Researcher: The phenylalanine that ends the target's chain lies right in the binding site. The target is an odorant binding protein from Dendrolimus, and the binder is a 70-residue minibinder.

Target sequence: MQIHSSVSVFVVCAILFTGQTNCARTVVKAPPELAGPILETISACSRETKNNPERITSAMKENKVFEDDAFLKFIDCTFQKSGYAKPDGTLDIEKSVKVFPKNVDMKTVFENCNKDKGSTRVETTFKIYKCYQQTSPVQLVF

Starting binder: QKELIKELDEMIKFLKRLAEFFQEYQEEMSNNPDNEEEEAQERSYYFQFTFYILYYLQELKEKIKEEEKQ

Modelled complex:
Amino acid sequence: MQIHSSVSVFVVCAILFTGQTNCARTVVKAPPELAGPILETISACSRETKNNPERITSAMKENKVFEDDAFLKFIDCTFQKSGYAKPDGTLDIEKSVKVFPKNVDMKTVFENCNKDKGSTRVETTFKIYKCYQQTSPVQLVF
Amino acid sequence: QKELIKELDEMIKFLKRLAEFFQEYQEEMSNNPDNEEEEAQERSYYFQFTFYILYYLQELKEKIKEEEKQ
């Protein structure tokens, strides 16, 4: 009996990330017109919150969720500047689902994640971001 | 000094358009579903590269603005 490398990789991913969807997530492309505005927002927020660019690209490339104060402030800054978060830190679900293809049920994901409240706007948005990263069926790429 | 800020603003504007153009071009050239993951990774690299350049151009612009106030 011989184990194929591709089968072994899938089994290991499933075991290590039980309940996670990002191990074999389908990649979806954001609308091209969002690239400029999102790029400007991420750049501005990285500077304002003193997150160096290598850290931010590591978060984007590897789907890392840092938990220090600077990164929490970065997430809050980007969601507020982009308008995808409401003033209380929860997502604007109608606006946020429009970033994704209609055949992907992101509304349910965002509705569930919006239940994750923190004691502040910054904590609320970070908890929701973390929930999204853990439960989204798709990987969004710009 | 005001002219330098204007040049930086034009470069920033160009980089934003370049990011949008690359994504539109890649979608137009890519009709093969077998390449989807490779295209997504390549798209992500160009987005991150443009992010690095934009970050430092905006940093320079803010420094110039602060020196003008002194």
């Amino acid at each position: 009996m011989q184990i194929h490398s591709s089968v072994s990789v899938f089994v290991v991913c499933a075991i290590l990330f039980t309940g996670q969807t990002n191990c074999a997530r389908t990649v979806v492309k954001a609308p091209p017109e969002l690239a400029g505005p999102i790029l400007e927002t991420i750049s501005a927020c990285s500077r304002e919150t003193k997150n160096n660019p290598e850290r931010i690209t590591s978060a984007m490339k590897e789907n890392k969720v840092f938990e220090d104060d600077a990164f929490l402030k970065f997430i809050d800054c980007t969601f507020q500047k982009s308008g995808y978060a409401k003033p209380d830190g929860t997502l604007d679900i109608e606006k946020s689902v429009k970033v994704f293809p209609k055949n992907v049920d992101m509304k349910t994901v965002f509705e569930n994640c919006n239940k994750d409240k923190g004691s502040t706007r910054v904590e609320t948005t970070f908890k929701i971001y973390k929930c999204y990263q853990q439960t989204s069926p798709v990987q969004l790429v710009f | 000094q005001k002219e330098l800020i204007k040049e930086l603003d034009e470069m920033i504007k160009f980089l934003k358009r370049l990011a949008e153009f690359f994504q539109e071009y890649q979608e137009e050239m890519s009709n093969n579903p077998d390449n989807e993951e490779e295209e997504a990774q390549e798209r992500s690299y160009y987005f991150q590269f443009t992010f690095y350049i934009l970050y430092y151009l905006q940093e320079l612009k803010e420094k110039i603005k602060e020196e003008e106030k002194q």

How do they meet?

Modeller: All structures and binding effects here are computed, and none is measured. The binder's first helix lies by target Pro32 and that terminal Phe142. Its second helix sets Phe47 and Phe51 against a nonpolar surface that includes target Leu39 and Ile42. Target Lys29 and Arg47 flank the site with positive charge.

Researcher: How does p.Glu20Tyr + p.Gln23Leu + p.Ala40Glu + p.Phe51Tyr fare against the starting design?

Modeller: Worse, by prediction, with no reliable pose. Binder Phe51 originally nestles against target Ile42, Pro53 and Ile56, where a hydroxyl may be hard to bury. Leucine also cannot make the hydrogen bond from binder Gln23 to the target's Phe142 backbone. No replacement can be singled out.

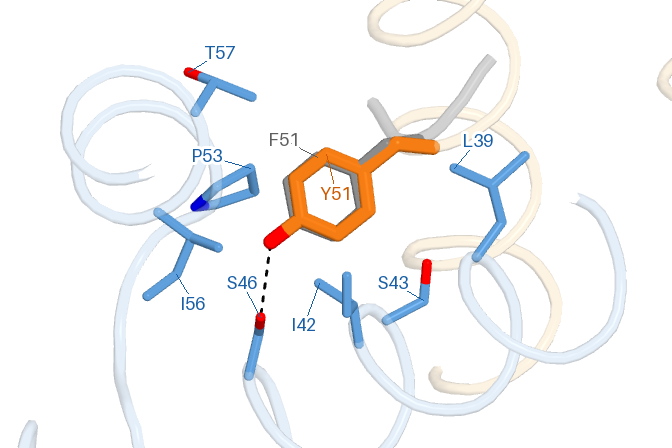
Close-up of p.Phe51Tyr near target Ile42, Pro53 and Ile56, with the old side chain gray, the new one orange and target residues blue. These views use one predicted model apiece and draw its polar contacts as dashes; the text goes by what most predictions agree on, which may be fewer bonds.

Researcher: How does p.Arg43Trp stack up against the starting design?

Modeller: Behind it in predicted binding, and its placement is uncertain. Binder Arg43 sits uncomfortably near the like charge of target Lys29, but hydrogen-bonds to the backbone of target Ala30 and Phe142. Tryptophan removes the charge, yet may be too bulky here.

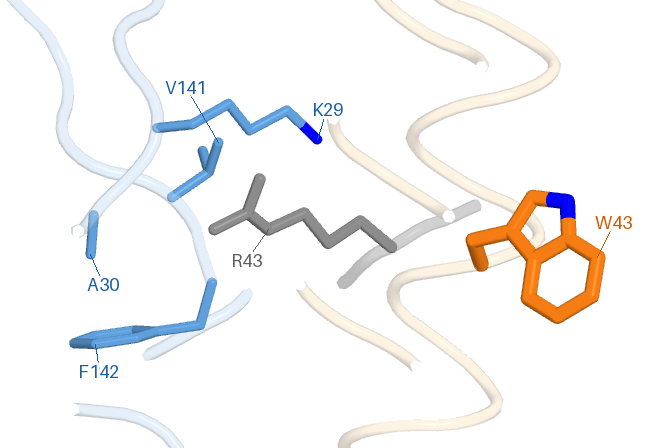
Close-up of p.Arg43Trp with target Lys29, Ala30, Val141 and Phe142.

Researcher: Does p.Glu27Asn weaken or strengthen the association?

Modeller: Neither, as modelled, so the starting design stays. Binder Glu27 rests on target Pro32, while asparagine only grazes Pro32 and Lys29. Binder Gln23 shifts its hydrogen bond from the target's Phe142 backbone to Ala30. Position 27 seems to contribute little.

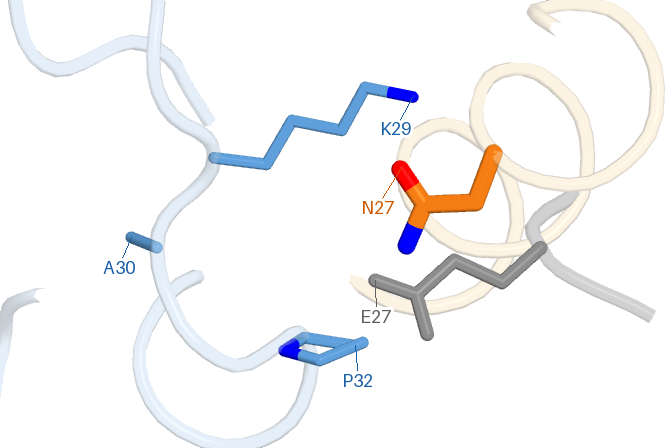
Close-up of p.Glu27Asn with target Lys29, Ala30 and Pro32.

Researcher: Would one anticipate weaker binding from p.Glu7Ala + p.Gln23Asn + p.Arg43Leu + p.Leu54Tyr?

Modeller: No, far better binding is expected, and this becomes the best design so far. Binder Leu43 keeps arginine's packing against target Lys29, Val141 and Phe142 without the repulsion. Binder Asn23 hydrogen-bonds to the target's Ala30 backbone, as Arg43 did, and its own backbone bonds to Lys29.

Binder Tyr54 retains leucine's contacts with target Leu39 and Ser43 and reaches Glu40, while position 7 has no lasting contact either way. Elsewhere, binder Glu59 gains a salt bridge to target Arg47, though binder Glu39 loses its bridge and Gln58 its hydrogen bonds. Charge relief and broader packing plausibly help, but the credit cannot be divided.

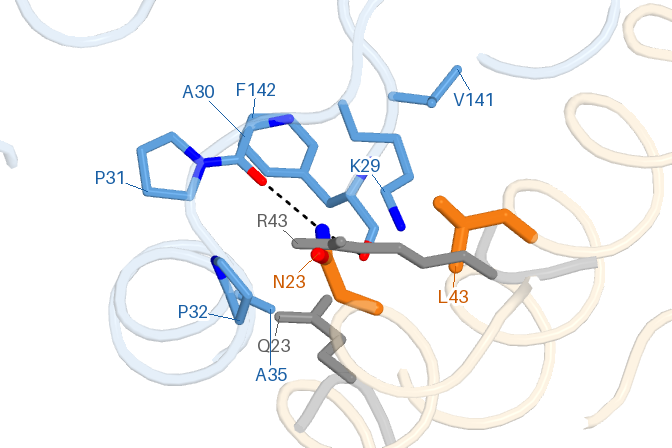
Close-up of p.Gln23Asn + p.Arg43Leu with target Lys29, Ala30, Pro32 and Phe142.

Researcher: Is p.Gln58Asp tolerated without loss of affinity?

Modeller: Yes, predicted affinity is about unchanged, and it is not carried forward. Binder Gln58 only brushes target Ser43 and Arg47. Aspartate forms a salt bridge with Arg47, but binder Glu59 loses its own, so one bridge apparently substitutes for another.

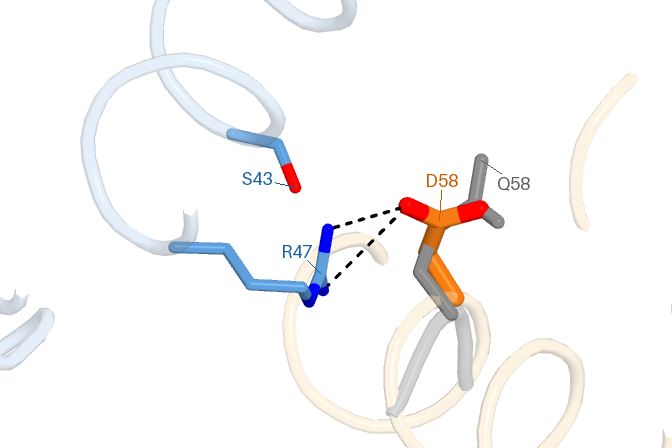
Close-up of p.Gln58Asp with target Ser43 and Arg47.

Researcher: How does p.Glu20Lys + p.Asn23His + p.Tyr52Ile + p.Glu59Asp fare against the best design so far?

Modeller: It is predicted to fare worse. The shorter binder Asp59 hardly reaches target Arg47, losing the salt bridge, and binder Ile52 lacks tyrosine's hydrogen bond to target Thr57. Binder His23 keeps the bond to target Ala30 but not to Lys29, and binder Lys20 touches only Pro32. The lost polar contacts may outweigh a new bond from binder Tyr56 to target Glu54.

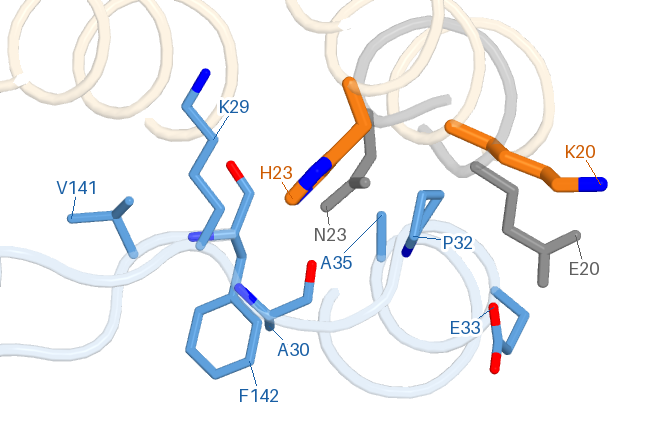
Close-up of p.Asn23His + p.Glu20Lys with target Lys29, Ala30, Pro32 and Glu33.

Researcher: Where does p.Leu43Ala + p.Tyr55Arg + p.Gln58Glu + p.Glu59Ile stand against the best design so far?

Modeller: Far behind in the predictions, without a dependable pose. Binder Tyr55 lies against target Ser46, Arg47 and Pro53, so arginine there would put like charges together, just as Ile59 removes a salt bridge. Alanine would also fill less of the space beside target Phe142.

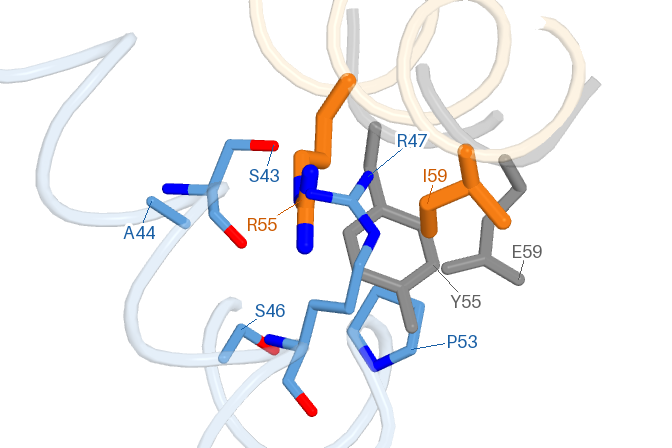
Close-up of p.Tyr55Arg + p.Glu59Ile, laid onto the earlier design's pose, with target Ser46, Arg47 and Pro53.

Researcher: Does p.Gln48Ser + p.Phe51Met + p.Gln58Tyr + p.Glu59Tyr strengthen or weaken binding?

Modeller: It greatly weakens predicted binding, and no clear arrangement emerges. Flexible methionine may not match the binder's Phe51 ring against target Leu39, Ile42 and Ile56. Serine may fall short of target Thr57, and neither tyrosine offers target Arg47 a countercharge.

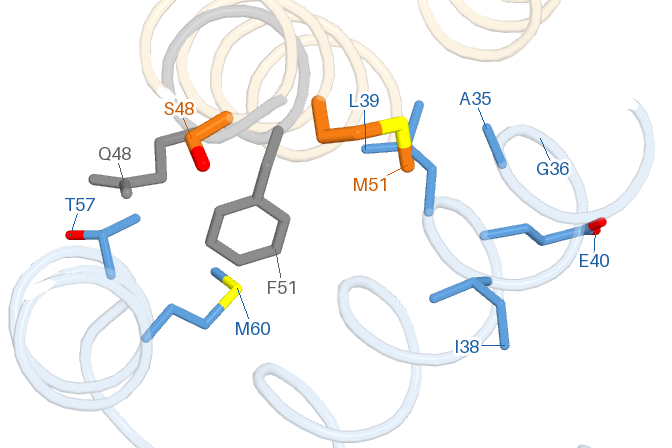
Close-up of p.Phe51Met + p.Gln48Ser, laid onto the earlier design's pose, with target Leu39, Thr57 and Met60.

Researcher: Should one expect p.Glu20Lys + p.Ser44Gln + p.Gln48Leu + p.Glu62Asp to bind less well?

Modeller: No, better binding is expected, making this the best design so far. Binder positions 44 and 62 previously have no stable contact. Now Gln44 hydrogen-bonds to the target's Met60 backbone and meets Val141, while Asp62 forms a salt bridge with target Arg47. Binder Leu48 extends glutamine's contact with target Thr57 to Met60 and Lys61, whose long side chains suit a nonpolar partner.

Binder Lys20 stays against target Pro32 and Glu33 but leaves Ala35 and Gly36. It also appears in an earlier, weaker design, so its own effect is unclear.

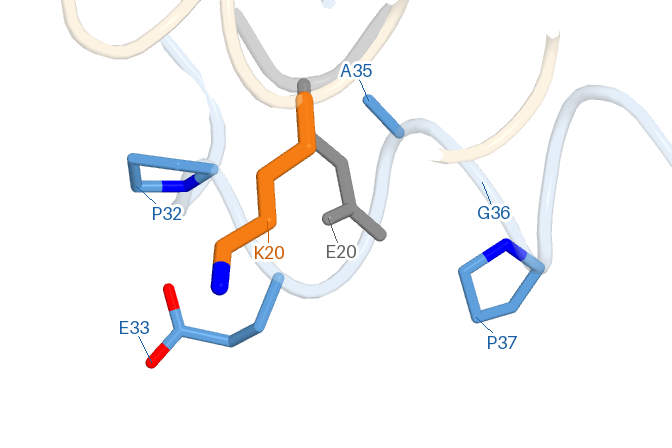
Close-up of p.Glu20Lys with target Pro32, Glu33, Ala35 and Gly36.

Researcher: Can the binder take p.Glu37Ala + p.Ala40Tyr + p.Phe47Leu + p.Glu59Ile without losing affinity?

Modeller: No, much of the predicted affinity is lost, and the pose is unresolved. Binder Phe47 spans target Ile38, Leu39, Ile42, Met60 and Phe142, a hollow that leucine may underfill. Tyrosine could crowd target Val27, and isoleucine cannot form a salt bridge with target Arg47. Binder Glu37 has no regular contact to lose.

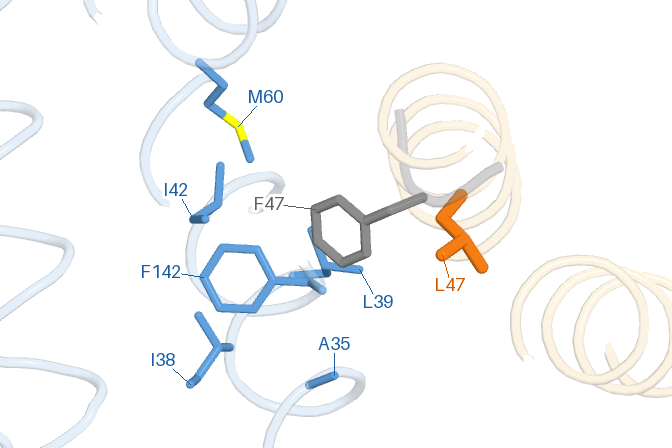
Close-up of p.Phe47Leu with target Leu39, Ile42, Met60 and Phe142.

Researcher: How does p.Gln26Asn fare against the best design so far?

Modeller: Better, as computed, and it takes over that place. Like glutamine, binder Asn26 hydrogen-bonds to target Lys29, but it also packs against it. Binder Glu39 regains its salt bridge with Lys29, while Asn23 loses its backbone bond there. The shorter amide seems to settle the lysine more favorably.

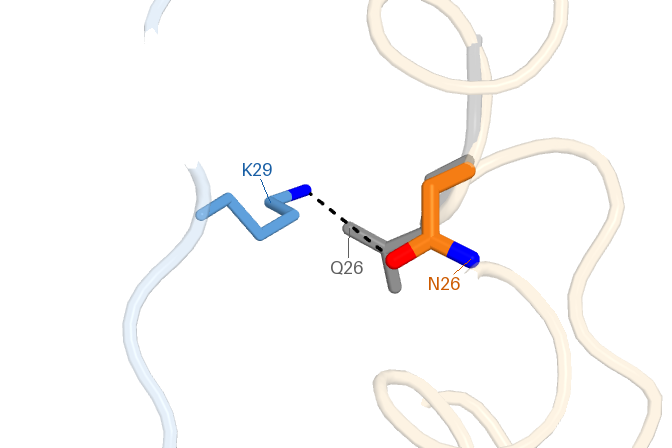
Close-up of p.Gln26Asn with target Lys29.

Researcher: How does p.Gln58Asp stack up in this newer background?

Modeller: Far behind the best design so far in predicted binding. The contacts do not explain it: aspartate keeps glutamine's packing on target Arg47 and adds a salt bridge there and a hydrogen bond to target Ser43. With binder Asp62 now beside Glu59, another acid might crowd the negative charges. A replacement that is neutral in one background need not be in another.

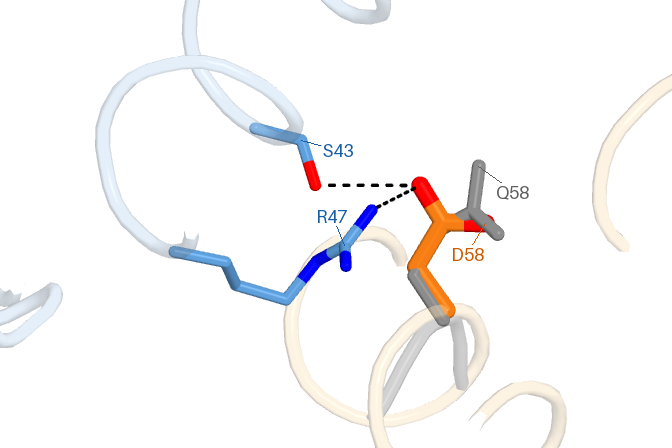
Close-up of p.Gln58Asp with target Ser43 and Arg47.

Researcher: Is the association weakened or strengthened by p.Glu39Tyr + p.Phe47Tyr + p.Gln58Glu + p.Glu59Gln?

Modeller: Sharply weakened in the prediction, with no trustworthy pose. The binder gives up the acids at 39 and 59 that pair with target Lys29 and Arg47, and Glu58 may not compensate. Binder Tyr47 would also bring a hydroxyl into the oily surroundings of target Ile42 and Met60.

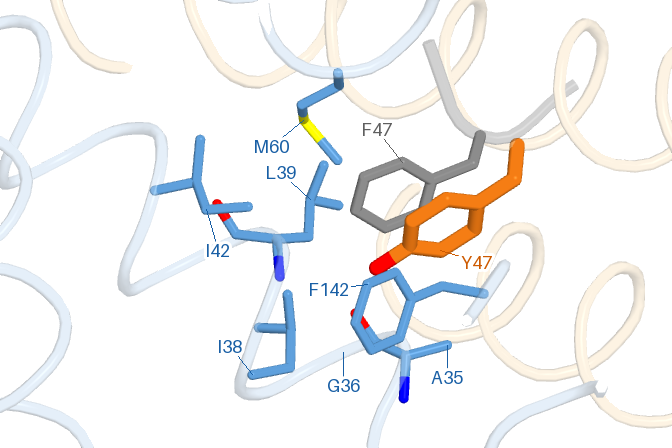
Close-up of p.Phe47Tyr, laid onto the earlier design's pose, with target Leu39, Ile42, Met60 and Phe142.

Researcher: Would one anticipate poorer binding from p.Phe51Arg + p.Tyr52His + p.Tyr55Phe + p.Gln58Leu?

Modeller: Yes, far poorer binding is anticipated, and the binder's position is unclear. Arginine at 51 would bury a charge against target Leu39, Ile42 and Ile56, a likely cost. Histidine may miss the hydrogen bond binder Tyr52 now makes to target Glu54. The changes beside target Arg47 look milder but are not isolated.

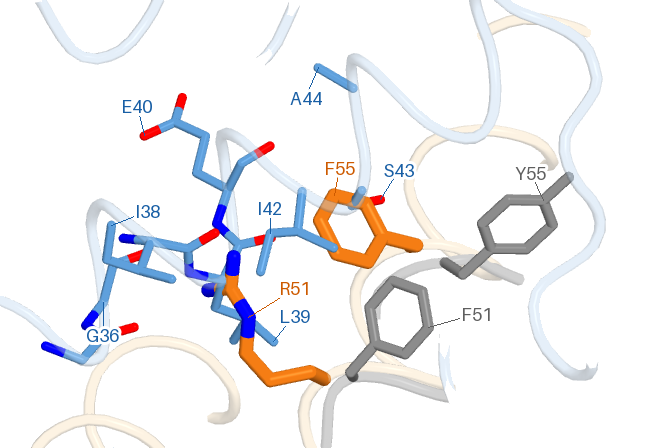
Close-up of p.Phe51Arg + p.Tyr55Phe, laid onto the earlier design's pose, with target Leu39, Ile42 and Ser43.

Researcher: Is p.Leu15Ile + p.Ala40Leu + p.Leu48Phe + p.Tyr55Leu tolerated?

Modeller: No, predicted affinity drops steeply, leaving no convincing pose. Every new side chain is nonpolar, so shape may be the problem. The larger binder Leu40 and Phe48 could crowd target Val27 and Met60, while Leu55 loses the flat ring against target Arg47 and Pro53. Binder Leu15 only skims target Leu39.

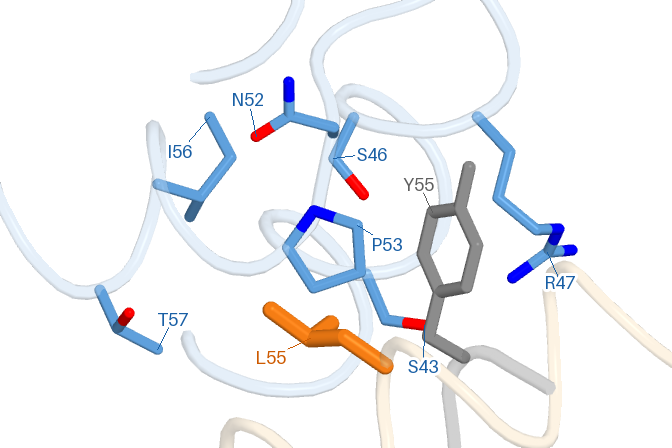
Close-up of p.Tyr55Leu with target Ser46, Arg47 and Pro53.

Researcher: How does p.Leu48Lys + p.Tyr56Trp + p.Glu59Asp + p.Asp62Val fare?

Modeller: Far worse than the best design so far by prediction, with the docking in doubt. Binder Lys48 would place positive charge beside target Lys61. Valine removes one salt bridge to target Arg47, and shortening Glu59 threatens the other. Tryptophan also adds bulk against target Pro53.

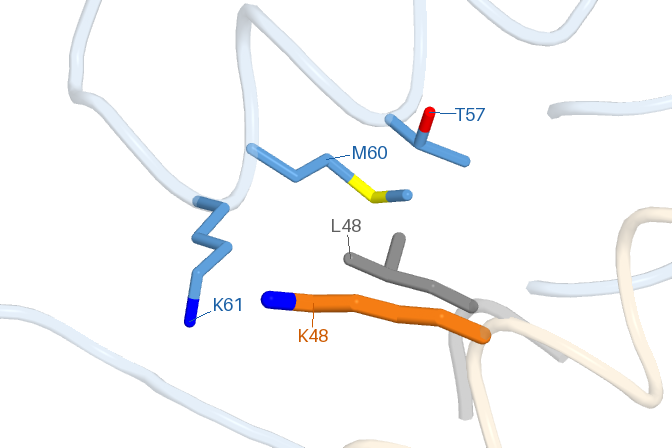
Close-up of p.Leu48Lys with target Thr57, Met60 and Lys61.

Researcher: How does p.Ala19Glu + p.Lys20Arg + p.Gln44Ser + p.Glu59Gln compare with the best design so far?

Modeller: It falls far behind in modelled binding and finds no secure pose. Binder Ala19 sits against target Ala35, probably leaving little room for glutamate. Serine at 44 is likely too short for the target's Met60 backbone, and Gln59 lacks the charge for target Arg47. Arginine beside target Pro32 is a more conservative change.

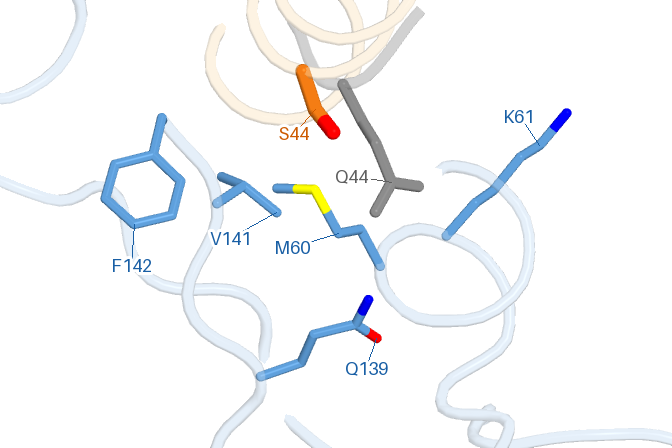
Close-up of p.Gln44Ser with target Met60, Lys61 and Val141.

Researcher: Does p.Gln44Arg + p.Leu48Met + p.Phe51Arg + p.Tyr52Phe weaken or strengthen the association?

Modeller: It is predicted to weaken it greatly, and the placement is again unreliable. Binder Arg51 would again put charge on the nonpolar patch, and Phe52 cannot hydrogen-bond to target Glu54. The longer side chains at 44 and 48 may also disturb the fit around target Met60.

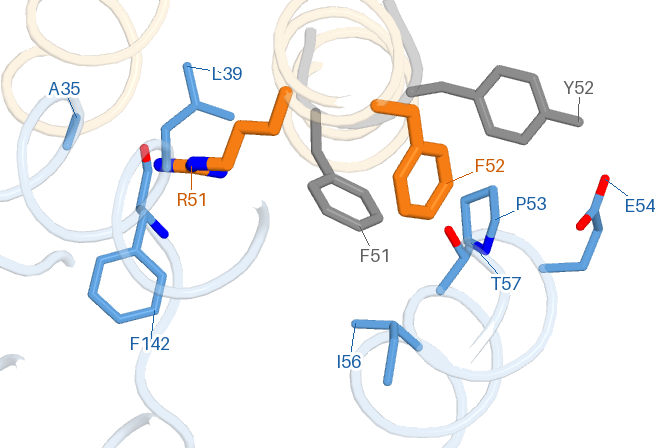
Close-up of p.Phe51Arg + p.Tyr52Phe, laid onto the earlier design's pose, with target Leu39, Pro53, Glu54 and Ile56.

Researcher: Which design is best overall?

Modeller: The one carrying p.Glu7Ala + p.Glu20Lys + p.Gln23Asn + p.Gln26Asn + p.Arg43Leu + p.Ser44Gln + p.Gln48Leu + p.Leu54Tyr + p.Glu62Asp. Its predicted binding is far better than the starting design's, and its interface is modelled with confidence.

Final binder: QKELIKALDEMIKFLKRLAKFFNEYNEEMSNNPDNEEEEAQELQYYFLFTFYIYYYLQELKDKIKEEEKQ

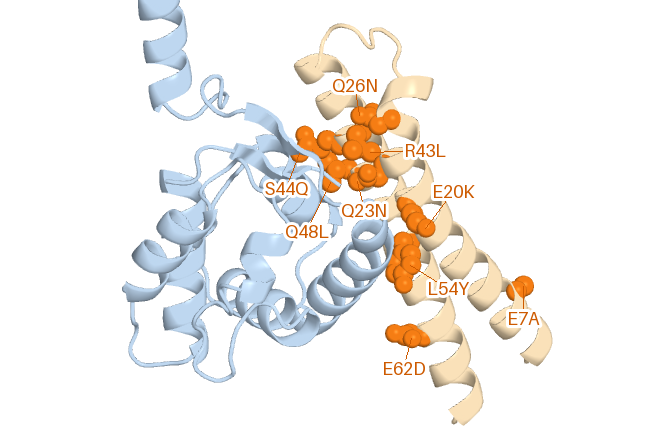
The whole final complex, with the target pale blue, the binder pale orange and side chains that differ from the start as orange spheres.

Researcher: What does this target want from a binder?

Modeller: The predictions favor a nonpolar center, with binder Phe47 and Phe51 covering target Leu39 and Ile42, mid-sized leucines at 43 and 48, and tyrosines at 52, 54 and 55 along the edge. They favor binder amides at 23, 26 and 44 for hydrogen bonds to target Ala30, Lys29 and Met60. Binder acids complete the rim: Glu39 for target Lys29, and Glu59 and Asp62 for target Arg47. Binder Lys16 pairs with target Glu40.

They disfavor tryptophan at binder position 43, and aspartate at 58 in the final background. Less certainly, since these replacements come in groups, they argue against polar or charged groups at binder 47 and 51, enlarging the alanines at 19 and 40, and positive charge facing the target's lysines and arginine.